Researcher: The binder covers a largely helical face of a bacterial STAS domain-containing protein, where hydrophobic side chains lie beside an exposed loop and scattered charges.

The target is MSQFKFMSYERQGDGLCLRFKNLRPSELEIQDSFQEIKKIIADEKANKVALSLGPNMECMYSVFLGKIISLQRQLNDLGGKLAVCHVSPQVKSIFAACKLDDRFCFTEDFPSALLALNK

The starting 64-residue minibinder is MSLFEKLLQKISELEDREASEKEMDEVEKKFKEAFKNYAGTSSEKVKNKRGYEILRIKIEVEDQ

Predicted structure:
Amino acid sequence: MSQFKFMSYERQGDGLCLRFKNLRPSELEIQDSFQEIKKIIADEKANKVALSLGPNMECMYSVFLGKIISLQRQLNDLGGKLAVCHVSPQVKSIFAACKLDDRFCFTEDFPSALLALNK
Amino acid sequence: MSLFEKLLQKISELEDREASEKEMDEVEKKFKEAFKNYAGTSSEKVKNKRGYEILRIKIEVEDQ
Repeated sequence: MSQFKFMSYERQGDGLCLRFKNLRPSELEIQDSFQEIKKIIADEKANKVALSLGPNMECMYSVFLGKIISLQRQLNDLGGKLAVCHVSPQVKSIFAACKLDDRFCFTEDFPSALLALNK
Repeated sequence: MSLFEKLLQKISELEDREASEKEMDEVEKKFKEAFKNYAGTSSEKVKNKRGYEILRIKIEVEDQ
């Protein structure tokens, strides 16, 4: 029985690793994906989250960036932290164009993200 | 909070409710001005799954 349509996740110690099942989600799938993220966080009682954007994200909707900002604020309010991983140089340039390159904890992969989340 | 962060949060907020045409036009104008030198953006108004119009702004990864 499938629990979630858009997100897959794995609990690793204190951390919650999240990735998108669809590598090219539509804007509507992005909204639904973040609804799933919210539920997964609640179900797992997690406040340390590693979110993978990889590997082949070809575009970034402004709503997606806004949802990531909101997710980070939510986790910080819970005393936790967000790490973002699998961010290609091209996607990183989108964050820089939005003046967000210093806002997020970017790591190469999930192991690095889990280390950063436990600092 | 930076201008870009405020704009991005406002766009996300507008998707969560039925925004007026005036609100969407104001945000679209501000976004286009902020990104005028970045060729990989486009904007349009689309109907969401709830049946009302939202402002969609797409920021594309630049070509190789």

Modeller: Every structure and outcome here is computed; none comes from an assay. Each round is compared with the reference, the best design so far.

Researcher: Binder E15, in helix 1, hydrogen-bonds to target Q31, touches V63 and sits near the like-charged E27. Binder E60, in strand 2, touches target C59. Does E15N/E60Q impair binding?

Modeller: No, predicted binding is left intact, and the reference stays. N15 makes a backbone hydrogen bond with target Q31, and Q60 still touches target C59. Neither negative charge seems essential.

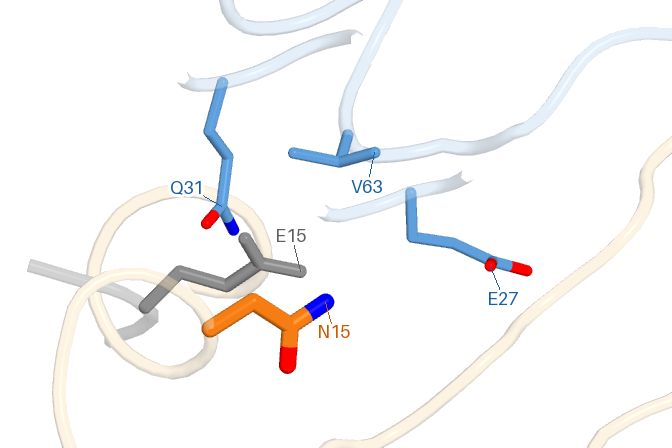
E15N beside target E27, Q31 and V63, with the old side chain gray, the new one orange and target residues blue. These views use one predicted model apiece and draw its polar contacts as dashes; only those that persist from model to model count as bonds in the text.

Researcher: Binder F4, in helix 1, rests on target C98 and K99; binder V27, in helix 2, has no steady contact. True or false: F4E/V27I binds less tightly than the reference.

Modeller: False; it is predicted to bind more tightly, and both swaps carry forward. E4 keeps those neighbours and forms a salt bridge with target K99, while I27 stays off the interface. The charge pairing may help, but neither swap is isolated.

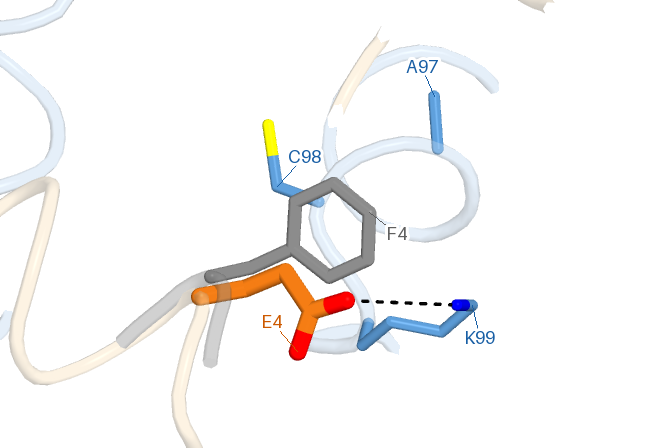
F4E with target A97, C98 and K99.

Researcher: Binder Q9, in helix 1, hydrogen-bonds to target S70. So if I introduce Q9L, does binding go down?

Modeller: No, predicted binding goes up, and L9 joins the reference. It lies against target I69 and S70. Covering that hydrophobic isoleucine is probably worth more than an exposed hydrogen bond.

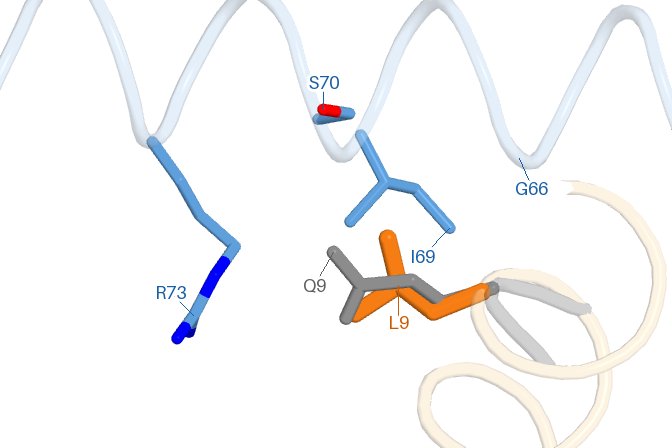
Q9L with target G66, I69, S70 and R73.

Researcher: Binder F35, in helix 2, leans on target C98, and binder E60 on target C59. Does F35I/E60F impair binding?

Modeller: No, it greatly improves predicted binding, and both are kept. I35 only grazes target A97 and C98, and F60 grazes target I94, which hardly explains the gain. Binder F31, Y38 and R56 newly reach target S62, K99 and V63 respectively, so the binder may settle better overall.

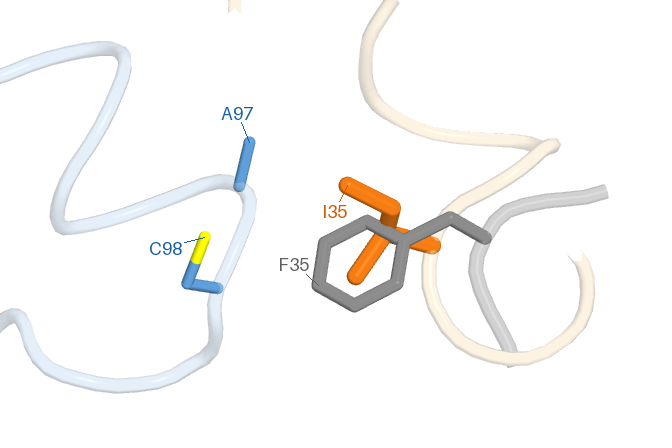
F35I with target A97 and C98.

Researcher: Binder L9 covers target I69 and S70, and binder loop residue R50 hydrogen-bonds to target Q31. True or false: L9S/R50L binds less tightly.

Modeller: True, far less tightly in the prediction, with no dependable binding arrangement. The reference stays. Serine would offer little hydrophobic cover, and leucine's side chain cannot hydrogen-bond; either loss could matter.

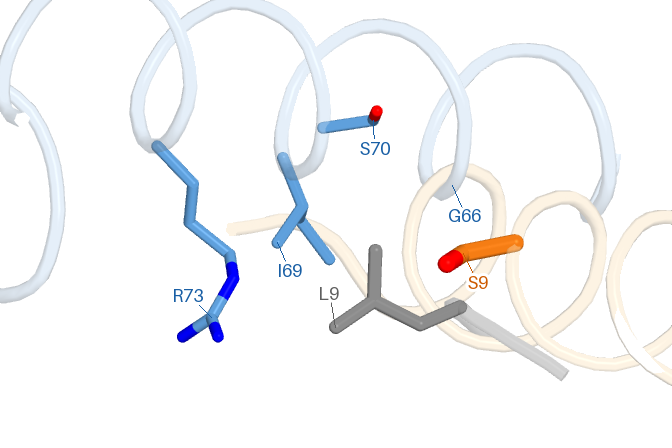
L9S with target G66, I69, S70 and R73.

Researcher: In strand 2, binder R56 hydrogen-bonds to the backbone of target E27 and touches Y61 and V63. Binder K58 lies on target C59 and Y61. If I introduce R56V/K58R, does binding go down?

Modeller: Yes, predicted binding drops, so neither is kept. V56 still touches target E27 and Y61 but loses the hydrogen bond and V63; R58 retains only target Y61. Valine's short reach is a plausible cause, though the swaps are not separated.

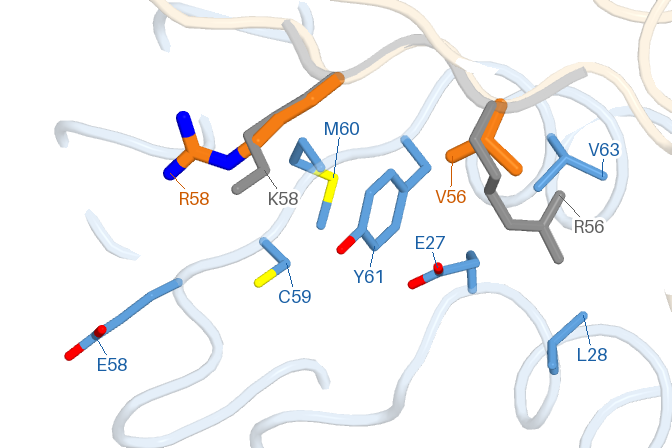
R56V/K58R with target E27, C59, Y61 and V63.

Researcher: Binder loop residue K49 forms a salt bridge with target D32, and binder R56 spans target E27, Y61 and V63. Does K49R/R56Y impair binding?

Modeller: Yes, predicted binding is badly impaired, no reliable complex emerges, and the pair is dropped. R49 preserves the charge, whereas Y56 replaces a flexible cation with a rigid ring near acidic target E27. That suggests a preference for R56 without proving it.

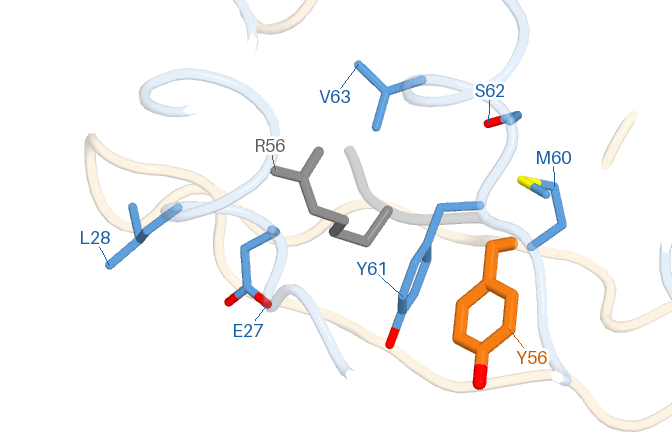
R56Y with target E27, Y61 and V63.

Researcher: Binder N48, in strand 1, just brushes target L28. True or false: N48I binds less tightly.

Modeller: True, much less tightly by the prediction, so N48 stays. I48 finds no steady contact, the binder shifts, and its K49 loses the salt bridge to target D32. Asparagine may support a local shape that branched isoleucine disturbs.

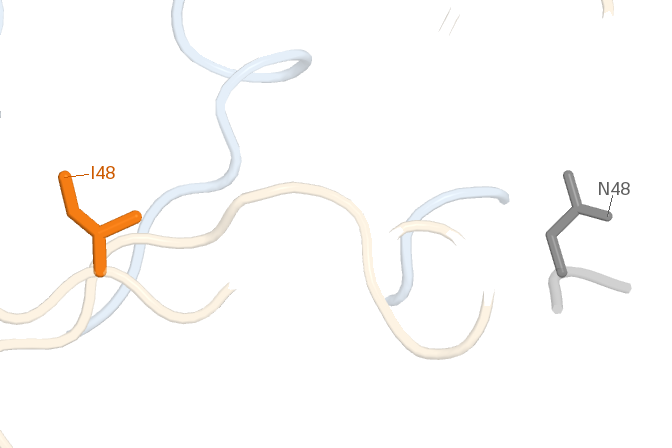
Close-up of N48I, with no target residue near enough to draw.

Researcher: Binder L8, in helix 1, nestles among target S62, L65 and I69. If I introduce L8V, does binding go down?

Modeller: Yes, predicted binding drops sharply, and the binder cannot be placed with confidence. L8 stays. Valine is shorter and less suited to helices, so it probably underfills this hydrophobic patch.

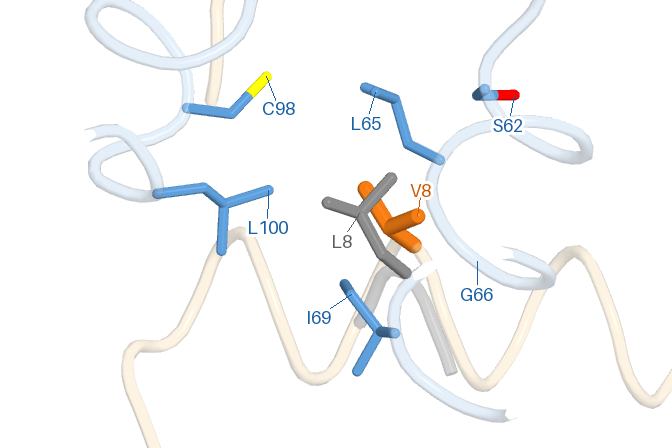
L8V with target S62, L65 and I69.

Researcher: Binder R50 hydrogen-bonds to target Q31. Does R50Y impair binding?

Modeller: No, predicted binding is about level, and the reference is unchanged. Y50 skims target Q31, D32 and Q35, while binder S12 and E15 gain hydrogen bonds to target K67 and Q31 respectively. Arginine looks replaceable here, which casts more suspicion on L9S in the earlier pair.

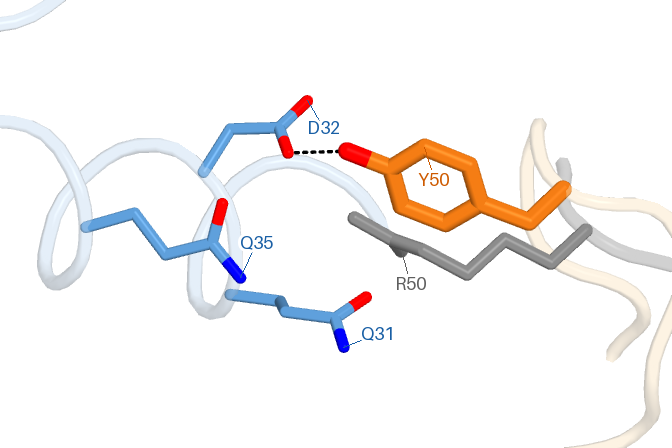
R50Y with target Q31, D32 and Q35.

Researcher: Binder E15 touches target Q31 and V63. Binder I59, in strand 2, pairs its backbone with target M60 and touches S62 and I94. True or false: E15L/I59F binds less tightly.

Modeller: True, predicted binding is far weaker, with no trustworthy placement, and neither is kept. Phenylalanine could crowd the backbone pairing, or leucine could sit poorly beside polar target Q31.

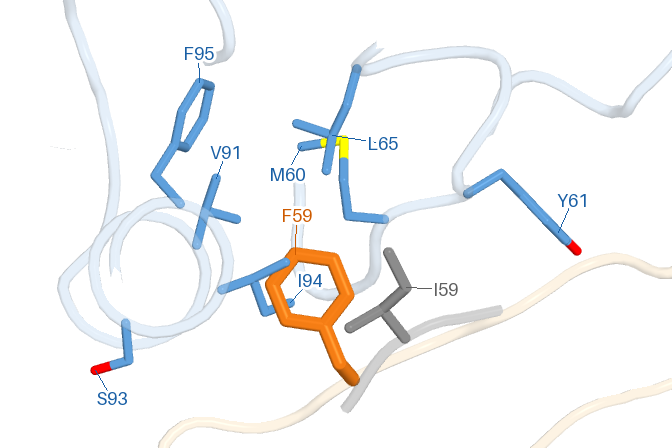
I59F with target M60, Y61, L65 and I94.

Researcher: Binder F31, in helix 2, touches target S62, and binder K58 touches target C59 and Y61. If I introduce F31W/K58R, does binding go down?

Modeller: No, predicted binding goes up, giving a new reference. W31 hydrogen-bonds to target S62 and reaches C98, while R58 keeps lysine's partners. Binder R50 also gains a salt bridge to target D32. Tryptophan's larger ring and NH donor offer an explanation, but the credit belongs to the pair.

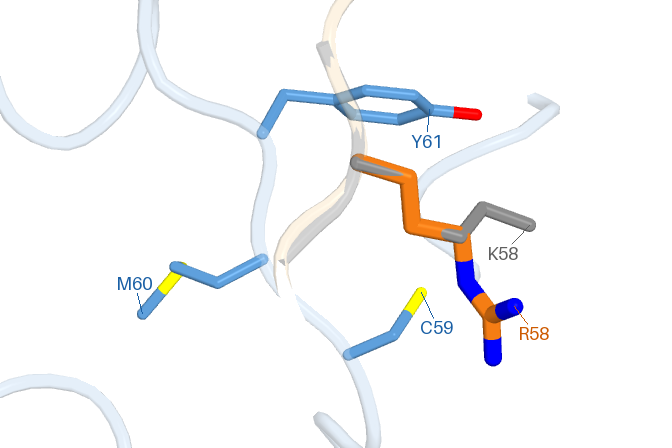
K58R with target C59, M60 and Y61.

Researcher: Binder S12, in helix 1, sits against target G66 and K67, with a backbone hydrogen bond involving K67. Binder loop residue A39 grazes target A97. Does S12A/A39V impair binding?

Modeller: Yes, severely in the prediction, so both are discarded. A12 keeps its neighbours without the hydrogen bond, V39 presses on target A97, and binder W31 loses its hydrogen bond to target S62 and its contact with C98. The missing hydroxyl or the added bulk could be responsible.

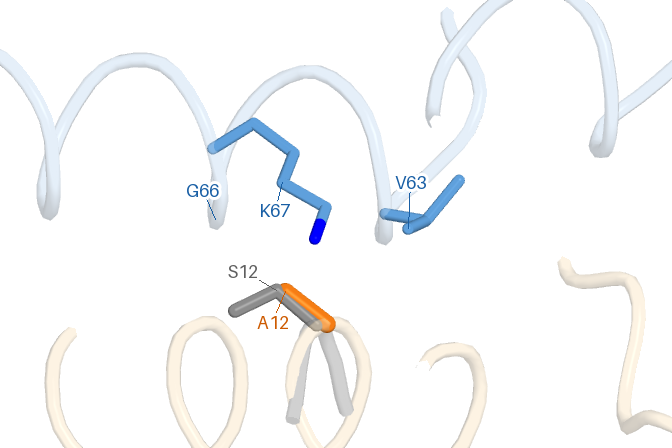
S12A with target V63, G66 and K67.

Researcher: Binder I57, in strand 2, makes a backbone hydrogen bond with target S62. True or false: I57K binds less tightly.

Modeller: True, it is predicted to bind far less tightly, and I57 stays. K57 keeps that bond, but binder W31 and R50 lose theirs to target S62 and Q31. Isoleucine favors strands and may brace the binder in a way lysine cannot.

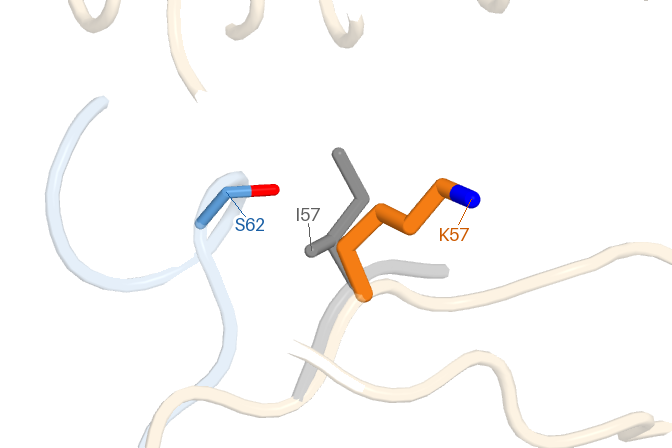
I57K with target S62.

Researcher: Binder M1, at the N-terminus, lies against target R73. If I introduce M1L, does binding go down?

Modeller: Yes, predicted binding drops steeply, so M1 remains. L1 hardly reaches target R73, and the binder loses its W31 hydrogen bond to target S62 and its R50 salt bridge to target D32. Methionine's reach may help, but the local contacts don't explain so large a loss.

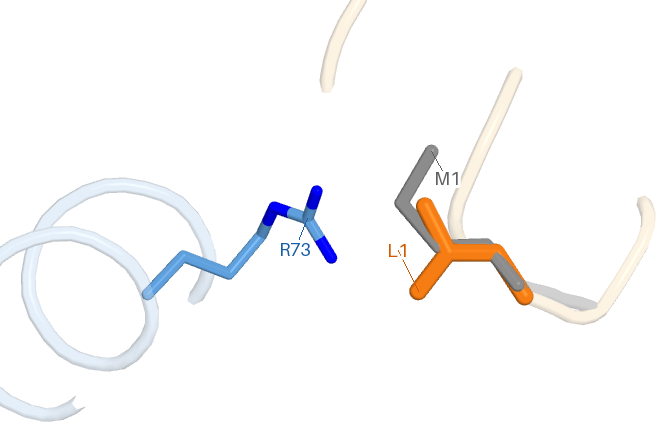
M1L with target R73.

Researcher: Binder K32, in helix 2, has no steady contact, and binder R58 rests on target C59 and Y61. Does K32Y/R58K impair binding?

Modeller: Yes, predicted binding is heavily impaired, and the reference stands. Y32 stays clear of the target and K58 keeps the same partners, leaving the cause unclear. Binder W31 again loses its hydrogen bond to target S62, perhaps a sign of altered seating.

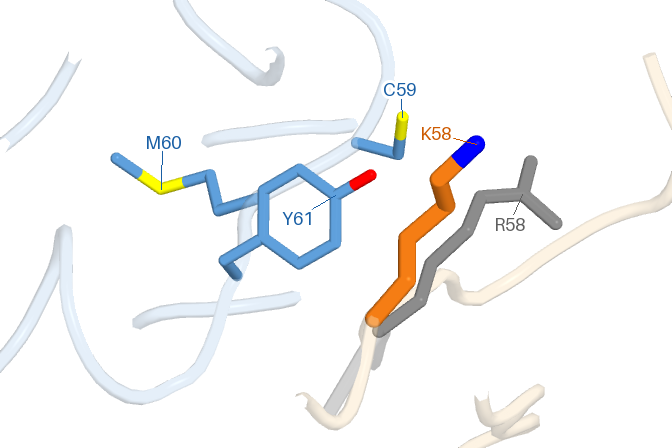
R58K with target C59, M60 and Y61.

Researcher: Binder K6, in helix 1, has no steady contact, and binder A39 grazes target A97. True or false: K6R/A39V binds less tightly.

Modeller: True, far less tightly as modelled, with no convincing complex, so neither is kept. Both variants carrying A39V fare badly, hinting at limited room there, though it never appears alone.

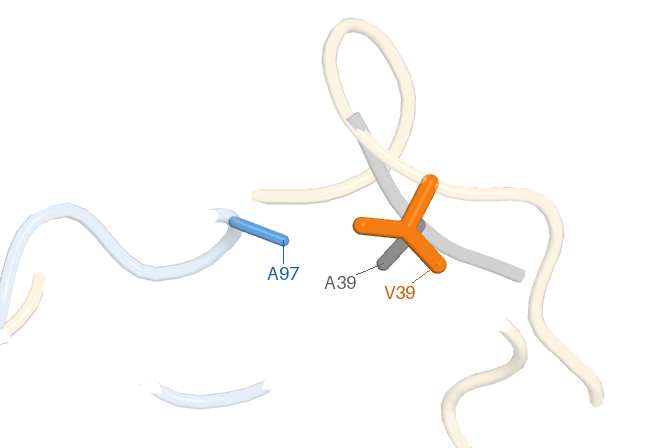
A39V with target A97.

Researcher: Which design comes out best, and what does this target want?

Modeller: The best carries F4E/Q9L/V27I/F31W/F35I/K58R/E60F, with a confidently modelled interface and far better predicted binding than the start.

Its sequence is MSLEEKLLLKISELEDREASEKEMDEIEKKWKEAIKNYAGTSSEKVKNKRGYEILRIRIFVEDQ

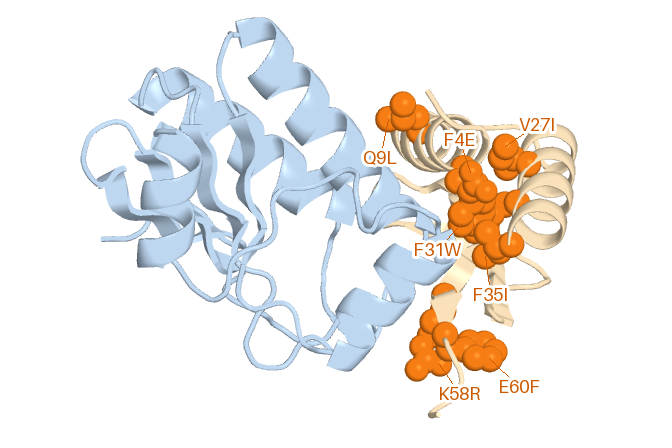
The final complex, with the target pale blue, the binder pale orange and side chains changed from the start as orange spheres.

Modeller: The predictions favor leucines at binder positions 8 and 9, covering target L65 and I69, and methionine at 1 against target R73. They favor a strand whose I57 and I59 pair through the backbone with target S62 and M60. Evidence from paired swaps also supports binder W31 across target S62 and C98, small residues at 12 and 39, and arginines at 56 and 58 by target Y61. The combinations bringing in E4, I35 and F60 are favored too.

Complementary charges surround these contacts: binder E5 meets target R103, binder D16 meets target K67, and binder K49 and R50 meet target D32. Binder positions 15 and 50 tolerate some change. The predictions argue against shortening binder L8, putting lysine at 57 or isoleucine at 48, and assuming that a residue with little target contact is free to swap.